Researcher: The target is a Sin1 middle CRIM domain-containing protein from Digenea, possibly just one domain of it: MDIIINIPVTLIRSFEFRTTCYLILPHISPNATISELFDQIERAIHGSSAVPPAFKNFTFDALKIRHQAHKAKSGDLLIDLKTEPVQRSNQTLSSLGIVNESEIAVFNLADYIAQRENPKFLW

The starting design is an 80-residue minibinder: SYGGMSRKELIDFKLEIVQTQFEALAKILPGKTPSDIFAMNEDQIDEALDKTGLSKLEKRMFKKLIIETQELLRALDAAQ

Folding the sequences together gives this model.
């Protein structure tokens, strides 16, 4: 029985300038590791003409899982101090509770930390 | 500035992103130019997406992209 899921991804190029792009990762195994997920994201970024060049020479090395409820505005991670971003690992998508259509935000870890510690919103 | 860019450089950086995104959207919405897409209200966006063969998930994500790209361009126009 082959179970596959589709993962909507929000790429955050800049928290400060709210520079984002969207991808959908189709046909992902829930048994894939987080490291494999990052590899798939990187391939999708470089293989898509819809992704602006600014996203192609940038390091995306952390993600947060956004649950569907109205709390999906957890892009305001500046308030949620108890949730740490997920980094490359051998943990599987299923072990982290990632299911079909689970939205994830993907970004640079250092930028996230800087934004969390000194929030700045230019627009 | 952030990352060593001047304000002008940051605006130009975001304009390139906006242009790329509207061009990609125009390929998804046949018969719509970038100018058309910028002018659409939310009801018109829904209607245009409903006429595509896109999945429910795809329509949701592209709607977000359209609205955010419109908002970014409006903000950039006001900053210039």
């Amino acid at each position: 029985m082959d179970i596959i899921i589709n993962i909507p991804v929000t790429l955050i190029r800049s928290f400060e300038f709210r520079t984002t792009c969207y991808l959908i990762l189709p046909h992902i195994s829930p048994n894939a590791t987080i490291s494999e997920l990052f590899d798939q994201i990187e391939r999708a970024i470089h293989g898509s003409s819809a992704v602006p060049p600014a996203f192609k020479n940038f390091t995306f090395d952390a993600l947060k899982i956004r649950h569907q409820a109205h709390k999906a505005k957890s892009g305001d991670l500046l308030i949620d101090l108890k949730t740490e971003p997920v980094q490359r690992s051998n943990q599987t998508l299923s072990s982290l509770g990632i299911v079909n259509e689970s939205e994830i935000a993907v970004f640079n870890l250092a930028d996230y930390i800087a934004q969390r510690e000194n929030p700045k919103f230019l627009w | 500035s952030y990352g060593g860019m001047s304000r002008k450089e940051l605006i130009d950086f975001k304009l390139e992103i906006v242009q790329t995104q509207f061009e990609a959207l125009a390929k998804i919405l046949p018969g719509k130019t970038p100018s058309d897409i910028f002018a659409m209200n939310e009801d018109q966006i829904d209607e245009a997406l409903d006429k595509t063969g896109l999945s429910k998930l795809e329509k949701r994500m592209f709607k977000k992209l359209i609205i955010e790209t419109q908002e970014l361009l409006r903000a950039l126009d006001a900053a210039q």

How does it sit?

Modeller: The structures and binding effects here are all predictions, so experiments could show otherwise. The binder mainly uses two helices. Helix 1 runs from the target's Phe17 and Trp123, past Thr19, to its Ala50 to Phe55 stretch. Helix 4 covers target strand residues Pro8, Tyr22 and Ile24, with binder Lys64 forming a salt bridge to target Glu103.

Researcher: Is the binder swap Thr20Asn deleterious to binding?

Modeller: Yes, it is predicted to be. In helix 1, binder Thr20 rests against target Pro52, whereas the asparagine variant has no reliable pose. Losing threonine's methyl group for a short, polar amide may weaken that contact.

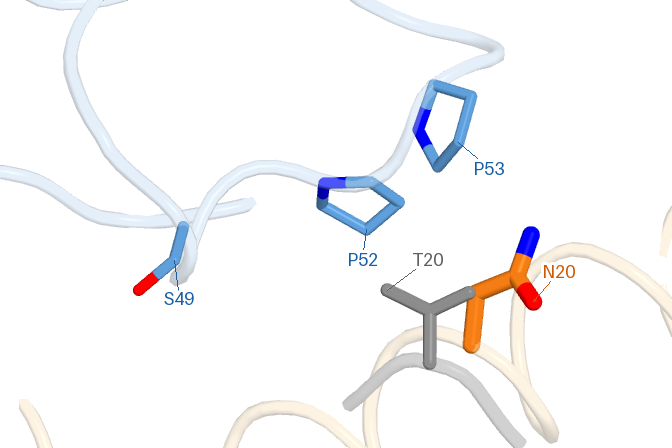
Thr20Asn, with the old side chain gray, the new one orange, and target Ser49, Pro52 and Pro53 blue. Throughout, dashed lines are the polar contacts of just the one model drawn; the text follows the consensus of the predictions, so the two can differ.

Researcher: Can Arg60Thr out-bind the current lead, still the starting design?

Modeller: No, it is predicted to fall short. Binder Arg60, in helix 4, only grazes target Pro8 and Glu101, yet the variant cannot be placed with confidence. A long, positive side chain may matter near that glutamate.

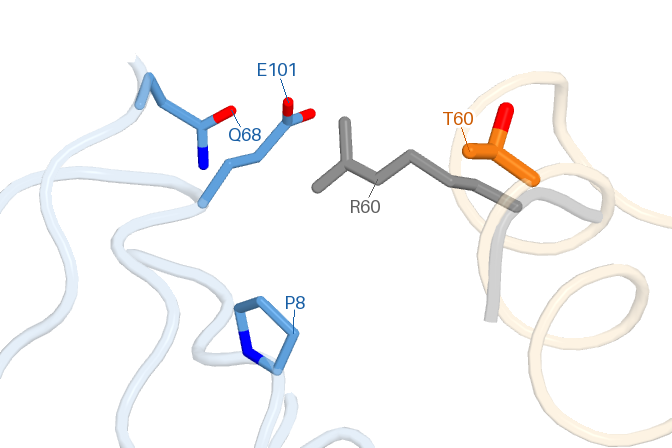
Arg60Thr laid onto the earlier design's pose, with target Pro8, Gln68 and Glu101.

Researcher: Imagine the current lead with only Thr20Met changed. How would its affinity compare?

Modeller: Predicted affinity is lower. No dependable pose shows what replaces threonine's contact with target Pro52, but a longer, greasier side chain apparently isn't enough.

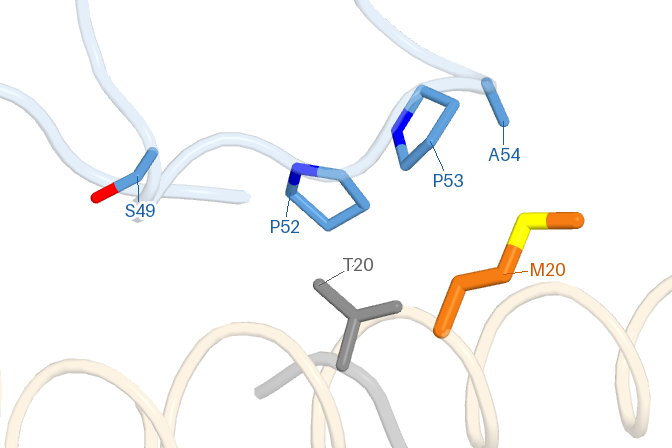
Thr20Met, with target Ser49, Pro52, Pro53 and Ala54.

Researcher: Does Glu16Arg harm binding?

Modeller: Yes, in the prediction. Binder Glu16, in helix 1, just brushes target Pro53, and reversing its charge leaves the pose uncertain. That faint contact doesn't explain the loss.

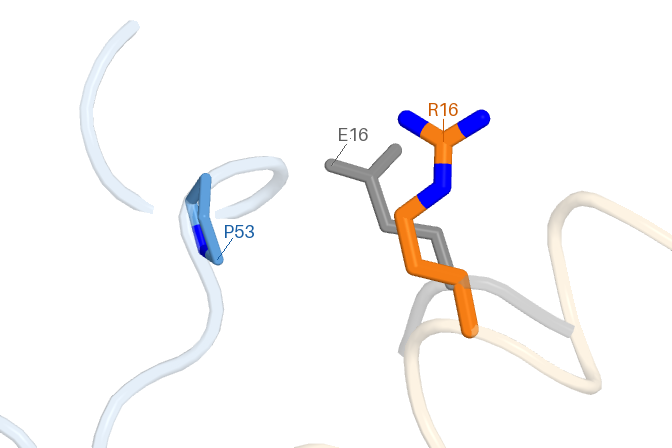
Glu16Arg, with target Pro53.

Researcher: Can Leu10Phe out-bind the current lead?

Modeller: No, it is a predicted tie. Binder Leu10, in helix 1, lies against target Phe17. Phenylalanine keeps that contact and reaches target Trp123, while binder Lys14 gains a hydrogen bond to target Thr19. These additions bring no clear benefit, so leucine stays.

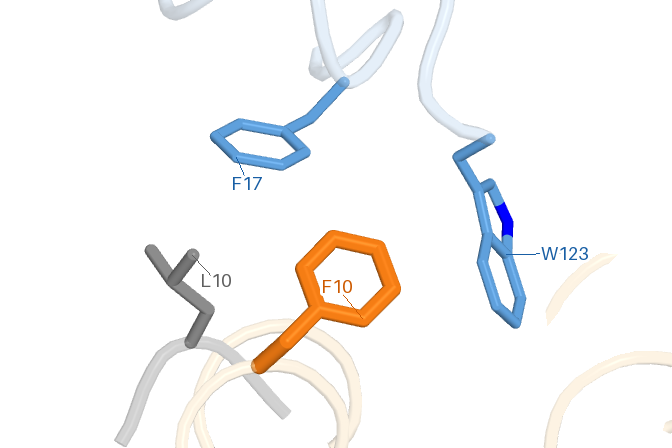
Leu10Phe, with target Phe17 and Trp123.

Researcher: Suppose only Ile17Phe differs. What happens to affinity?

Modeller: It is expected to fall. Binder Ile17, in helix 1, nestles among target Thr19, Pro52 and Phe55. The variant has no convincing pose, perhaps because a rigid ring overfills that space.

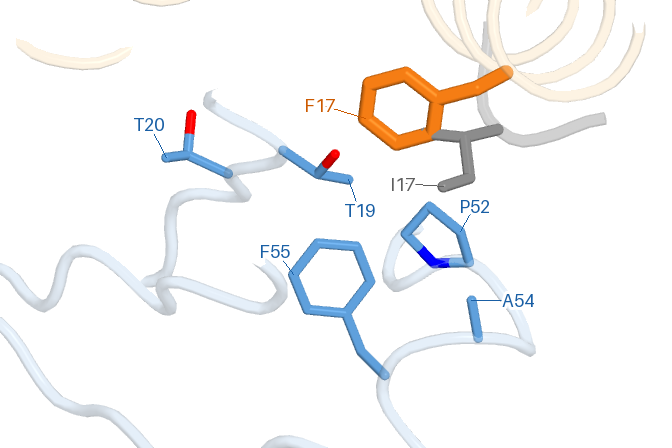
Ile17Phe, with target Thr19, Thr20, Pro52, Ala54 and Phe55.

Researcher: Is Ala24Ile deleterious?

Modeller: Yes, as modelled. Binder Ala24, further along helix 1, meets target Ala50, and with isoleucine the placement becomes unreliable. The close approach probably leaves little room for a branched side chain.

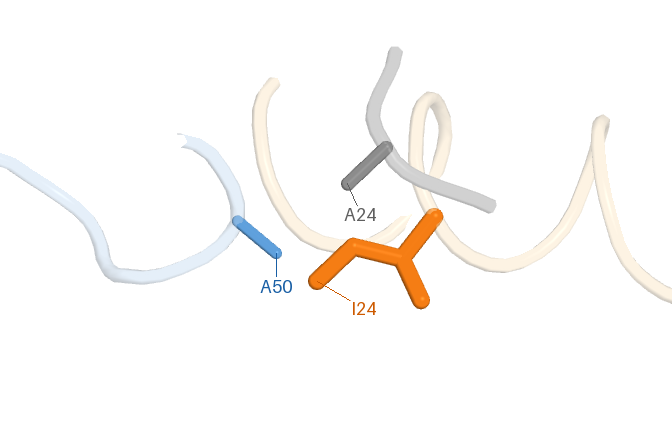
Ala24Ile, with target Ala50.

Researcher: Can Phe13Leu bind better than the current lead?

Modeller: No, predicted binding is level, so it isn't kept. This helix 1 position trades contact with target Ala54 for Thr19. Binder Lys14 gains a hydrogen bond to the target's Arg18 backbone and binder Thr20 reaches target Ala50, but binder Leu57 leaves target Ile24. The changes may cancel.

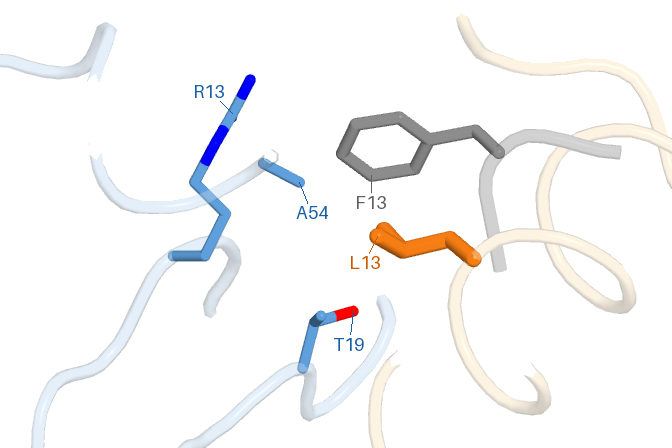
Phe13Leu, with target Arg13, Thr19 and Ala54.

Researcher: With Leu10Gln as the only difference, how would affinity compare?

Modeller: Computed affinity is roughly unchanged, and the starting design remains the current lead. Glutamine lies against target Phe17 as leucine does, though binder Lys14 loses touch with target Trp123. Position 10 seems to accept quite different chemistries.

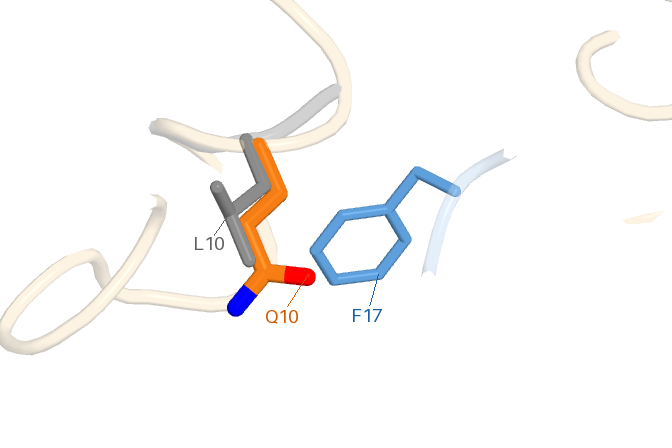
Leu10Gln, with target Phe17.

Researcher: Is Lys14Glu deleterious to binding?

Modeller: No, it is predicted to be highly advantageous, and it becomes the current lead. In helix 1, the lysine hydrogen-bonds to the target's Phe17 backbone and touches its Trp123. Glutamate instead lies against target Phe17 and Thr19, hydrogen-bonding to the latter.

The pose shifts too. Binder Arg7 forms a salt bridge with target Glu16, and binder Glu71 and Leu72 meet target Trp123 and Phe17, respectively. Binder Tyr2 and Leu10 leave target Phe17, and binder Glu68 stops packing against target Tyr22. A carboxylate plausibly suits the threonine hydroxyl, and a target segment carrying Arg13 and Arg18, better than a positive charge does.

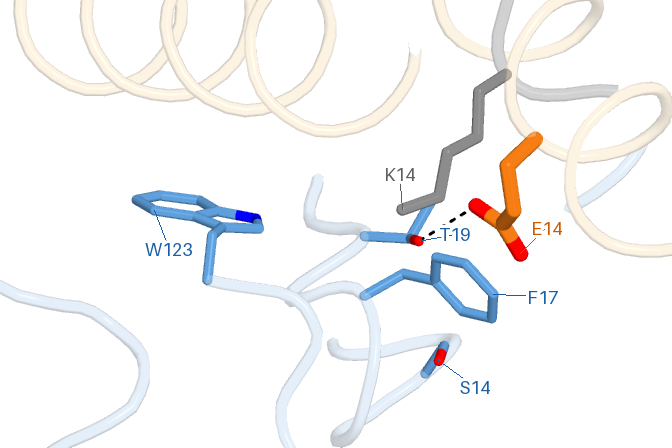
Lys14Glu, with target Ser14, Phe17, Thr19 and Trp123.

Researcher: Can adding Leu65Gln out-bind that design?

Modeller: Yes, it is predicted to, and the swap is carried forward. Binder Leu65, in helix 4, leans on target Tyr22. Glutamine keeps that contact and hydrogen-bonds to the backbone of target Thr20 and Tyr22, while binder Glu68 regains its packing against the tyrosine. The amide probably satisfies exposed polar groups on the strand, which leucine cannot do.

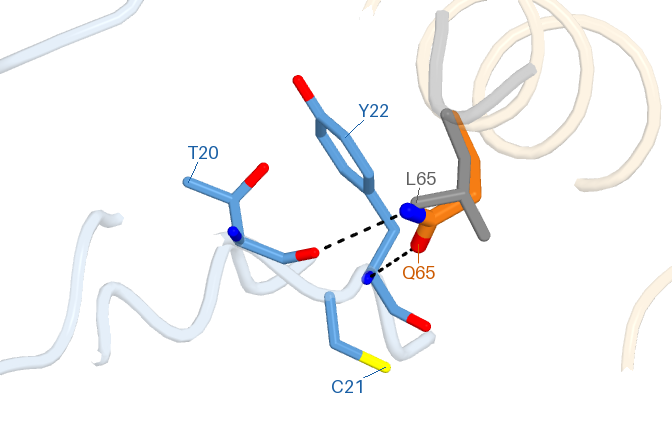
Leu65Gln, with target Thr20, Cys21 and Tyr22.

Researcher: Imagine the current lead differing only by Phe22Ala. How does affinity compare?

Modeller: It is modelled as lower. Neither side chain at this helix 1 position steadily touches the target. Binder Phe13 and Ile17 pick up target Ala54 and Pro52, but binder Glu68 loses its hydrogen bond to target Tyr22, and binder Glu71 and Leu72 leave target Trp123. The ring may brace the binder's helices.

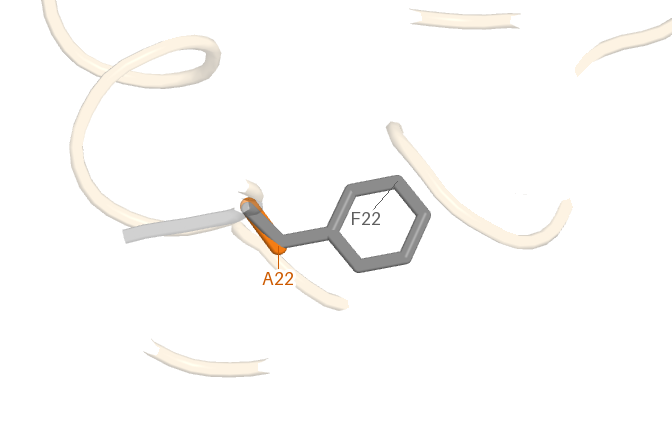
Phe22Ala, with no target residue close enough to draw.

Researcher: Does Glu14Phe hurt binding?

Modeller: Yes, it is predicted to hurt. Phenylalanine spreads over target Ser14, Phe17, Thr19 and Trp123, and binder Tyr2, Phe13 and Ile17 gain packing. However, the hydrogen bond to target Thr19 goes, along with binder Arg7's salt bridge and contacts made by binder Glu71 and Leu72. Glutamate's polar pairing seems worth more than broader coverage.

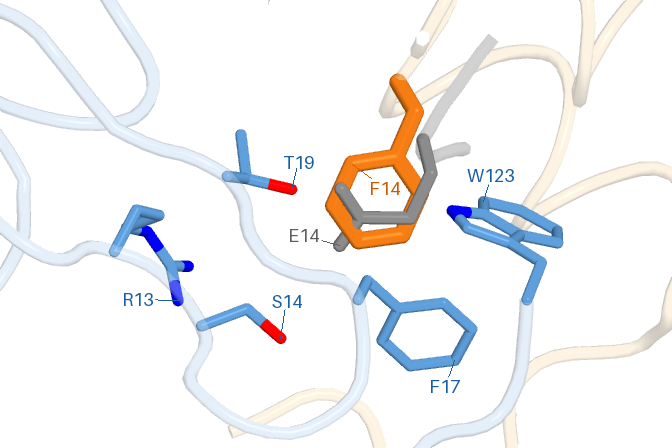
Glu14Phe, with target Arg13, Ser14, Phe17, Thr19 and Trp123.

Researcher: Can Thr20Gln out-bind the current lead?

Modeller: No, they tie in the prediction, and threonine stays. Glutamine exchanges target Pro52 for Pro53 and hydrogen-bonds to the target's Ala54 backbone, while binder Phe62 reaches target Ala50. Its length and polar tip may compensate for the lost contact, although the asparagine and methionine trials use a different parent design.

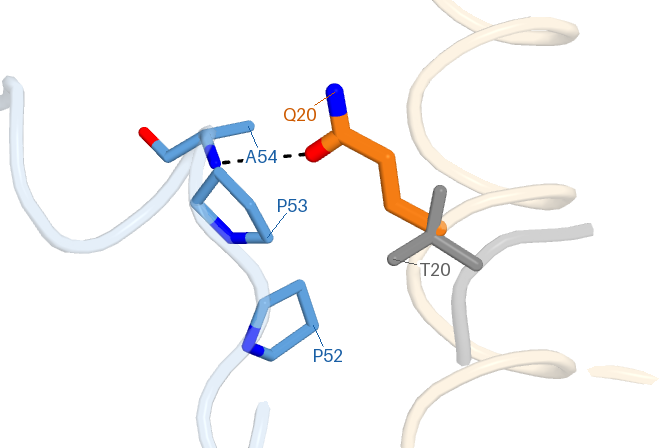
Thr20Gln, with target Pro52, Pro53 and Ala54.

Researcher: If only Ala75Leu differs, where does affinity stand?

Modeller: It is predicted to be far lower. Binder Ala75, in helix 4, tucks against target Leu122 and Trp123, whereas leucine touches only the tryptophan. Binder Leu10 regains target Phe17, but binder Arg7, Ile17 and Glu71 lose target Glu16, Thr19 and Trp123, respectively. The extra bulk may wedge the surfaces apart.

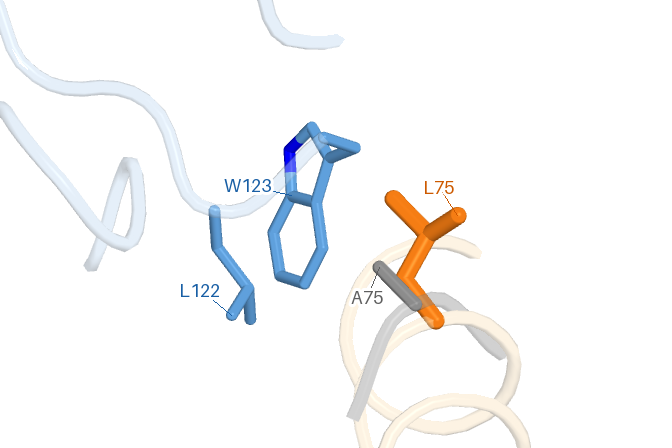
Ala75Leu, with target Leu122 and Trp123.

Researcher: Is Phe62Val deleterious?

Modeller: No, it is computed to be advantageous, and it joins the current lead. Neither residue at this helix 4 position holds a steady target contact. Binder Phe13 and Ile17 gain target Ala54 and Pro52, while binder Leu72 loses target Trp123. Valine may let the helices settle differently, but those gains also appear in weaker variants, so they don't explain the result alone.

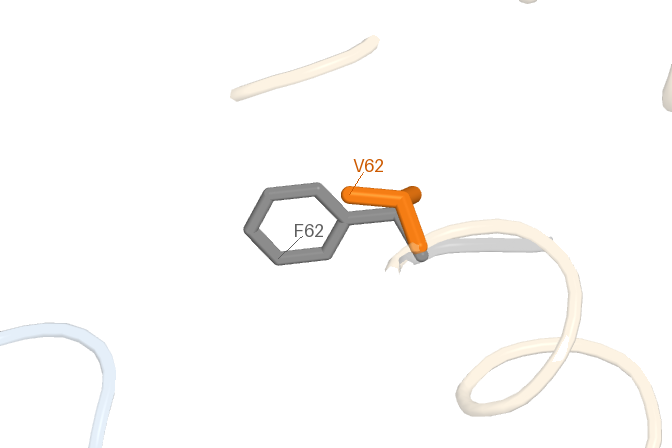
Phe62Val, with no target residue near enough to show.

Researcher: Can Phe22Ala out-bind the current lead now that Val62 is present?

Modeller: No, predicted binding again falls short. The position still makes no lasting target contact. Binder Glu68 gains a salt bridge to target Arg18 but loses hydrogen bonds to target Thr20 and Tyr22, and binder Ala24 leaves target Ala50. This again suggests a structural role for the ring.

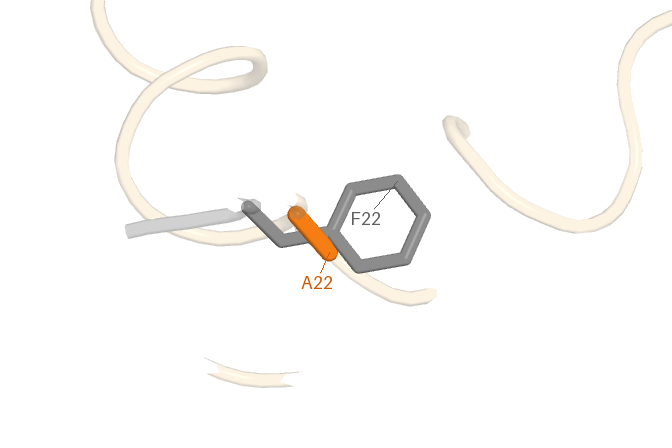
Phe22Ala, with no target residue within drawing range.

Researcher: Picture Asp43Lys as the only change. How would affinity compare?

Modeller: Expected affinity is comparable, so aspartate stays. Neither side chain engages the target from this helix 3 site, although binder Leu72 regains target Trp123. Charge here seems to matter little.

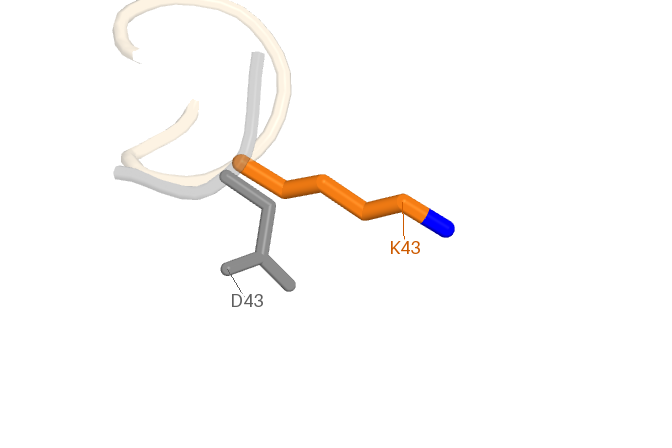
Asp43Lys, with no target residue close enough to appear.

Researcher: Which design ranks best overall?

Modeller: The one carrying Lys14Glu, Leu65Gln and Phe62Val, which has a confidently modelled interface and is predicted to bind far better than the start: SYGGMSRKELIDFELEIVQTQFEALAKILPGKTPSDIFAMNEDQIDEALDKTGLSKLEKRMVKKQIIETQELLRALDAAQ

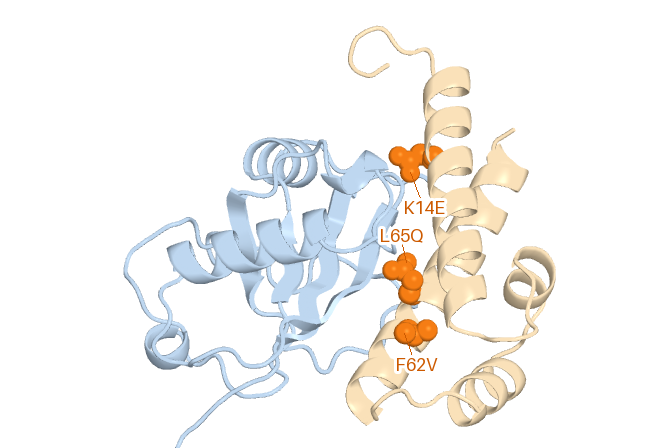
The whole final complex, with the target pale blue, the binder pale orange, and the Lys14Glu, Phe62Val and Leu65Gln side chains as orange spheres.

Researcher: What does this target want from a binder?

Modeller: The predictions favor hydrogen bonds along the target's Thr19 to Tyr22 strand, supplied by binder Glu14, Gln21, Gln65 and Glu68. Hydrophobic packing surrounds them: binder Ile17 against target Thr19 and Pro52, binder Leu57 and Met61 over target Pro8 and Ile24, and binder Leu72 and Leu76 against target Phe17. Positive side chains pair with the target's acids, binder Arg7 with Glu16, Arg60 with Glu101 and Glu103, and Lys64 with Glu103. Several of these roles rest on the modelled structure alone.

The predictions also favor alanine at binder positions 24 and 75 and, away from direct contact, phenylalanine at 22 and valine at 62. Binder positions 10, 13 and 43 tolerate the swaps tried, and 20 accepts threonine or glutamine. They weigh against extra bulk at 17, 24 and especially 75, lysine or phenylalanine at 14, asparagine or methionine at 20, arginine at 16, alanine at 22 and threonine at 60.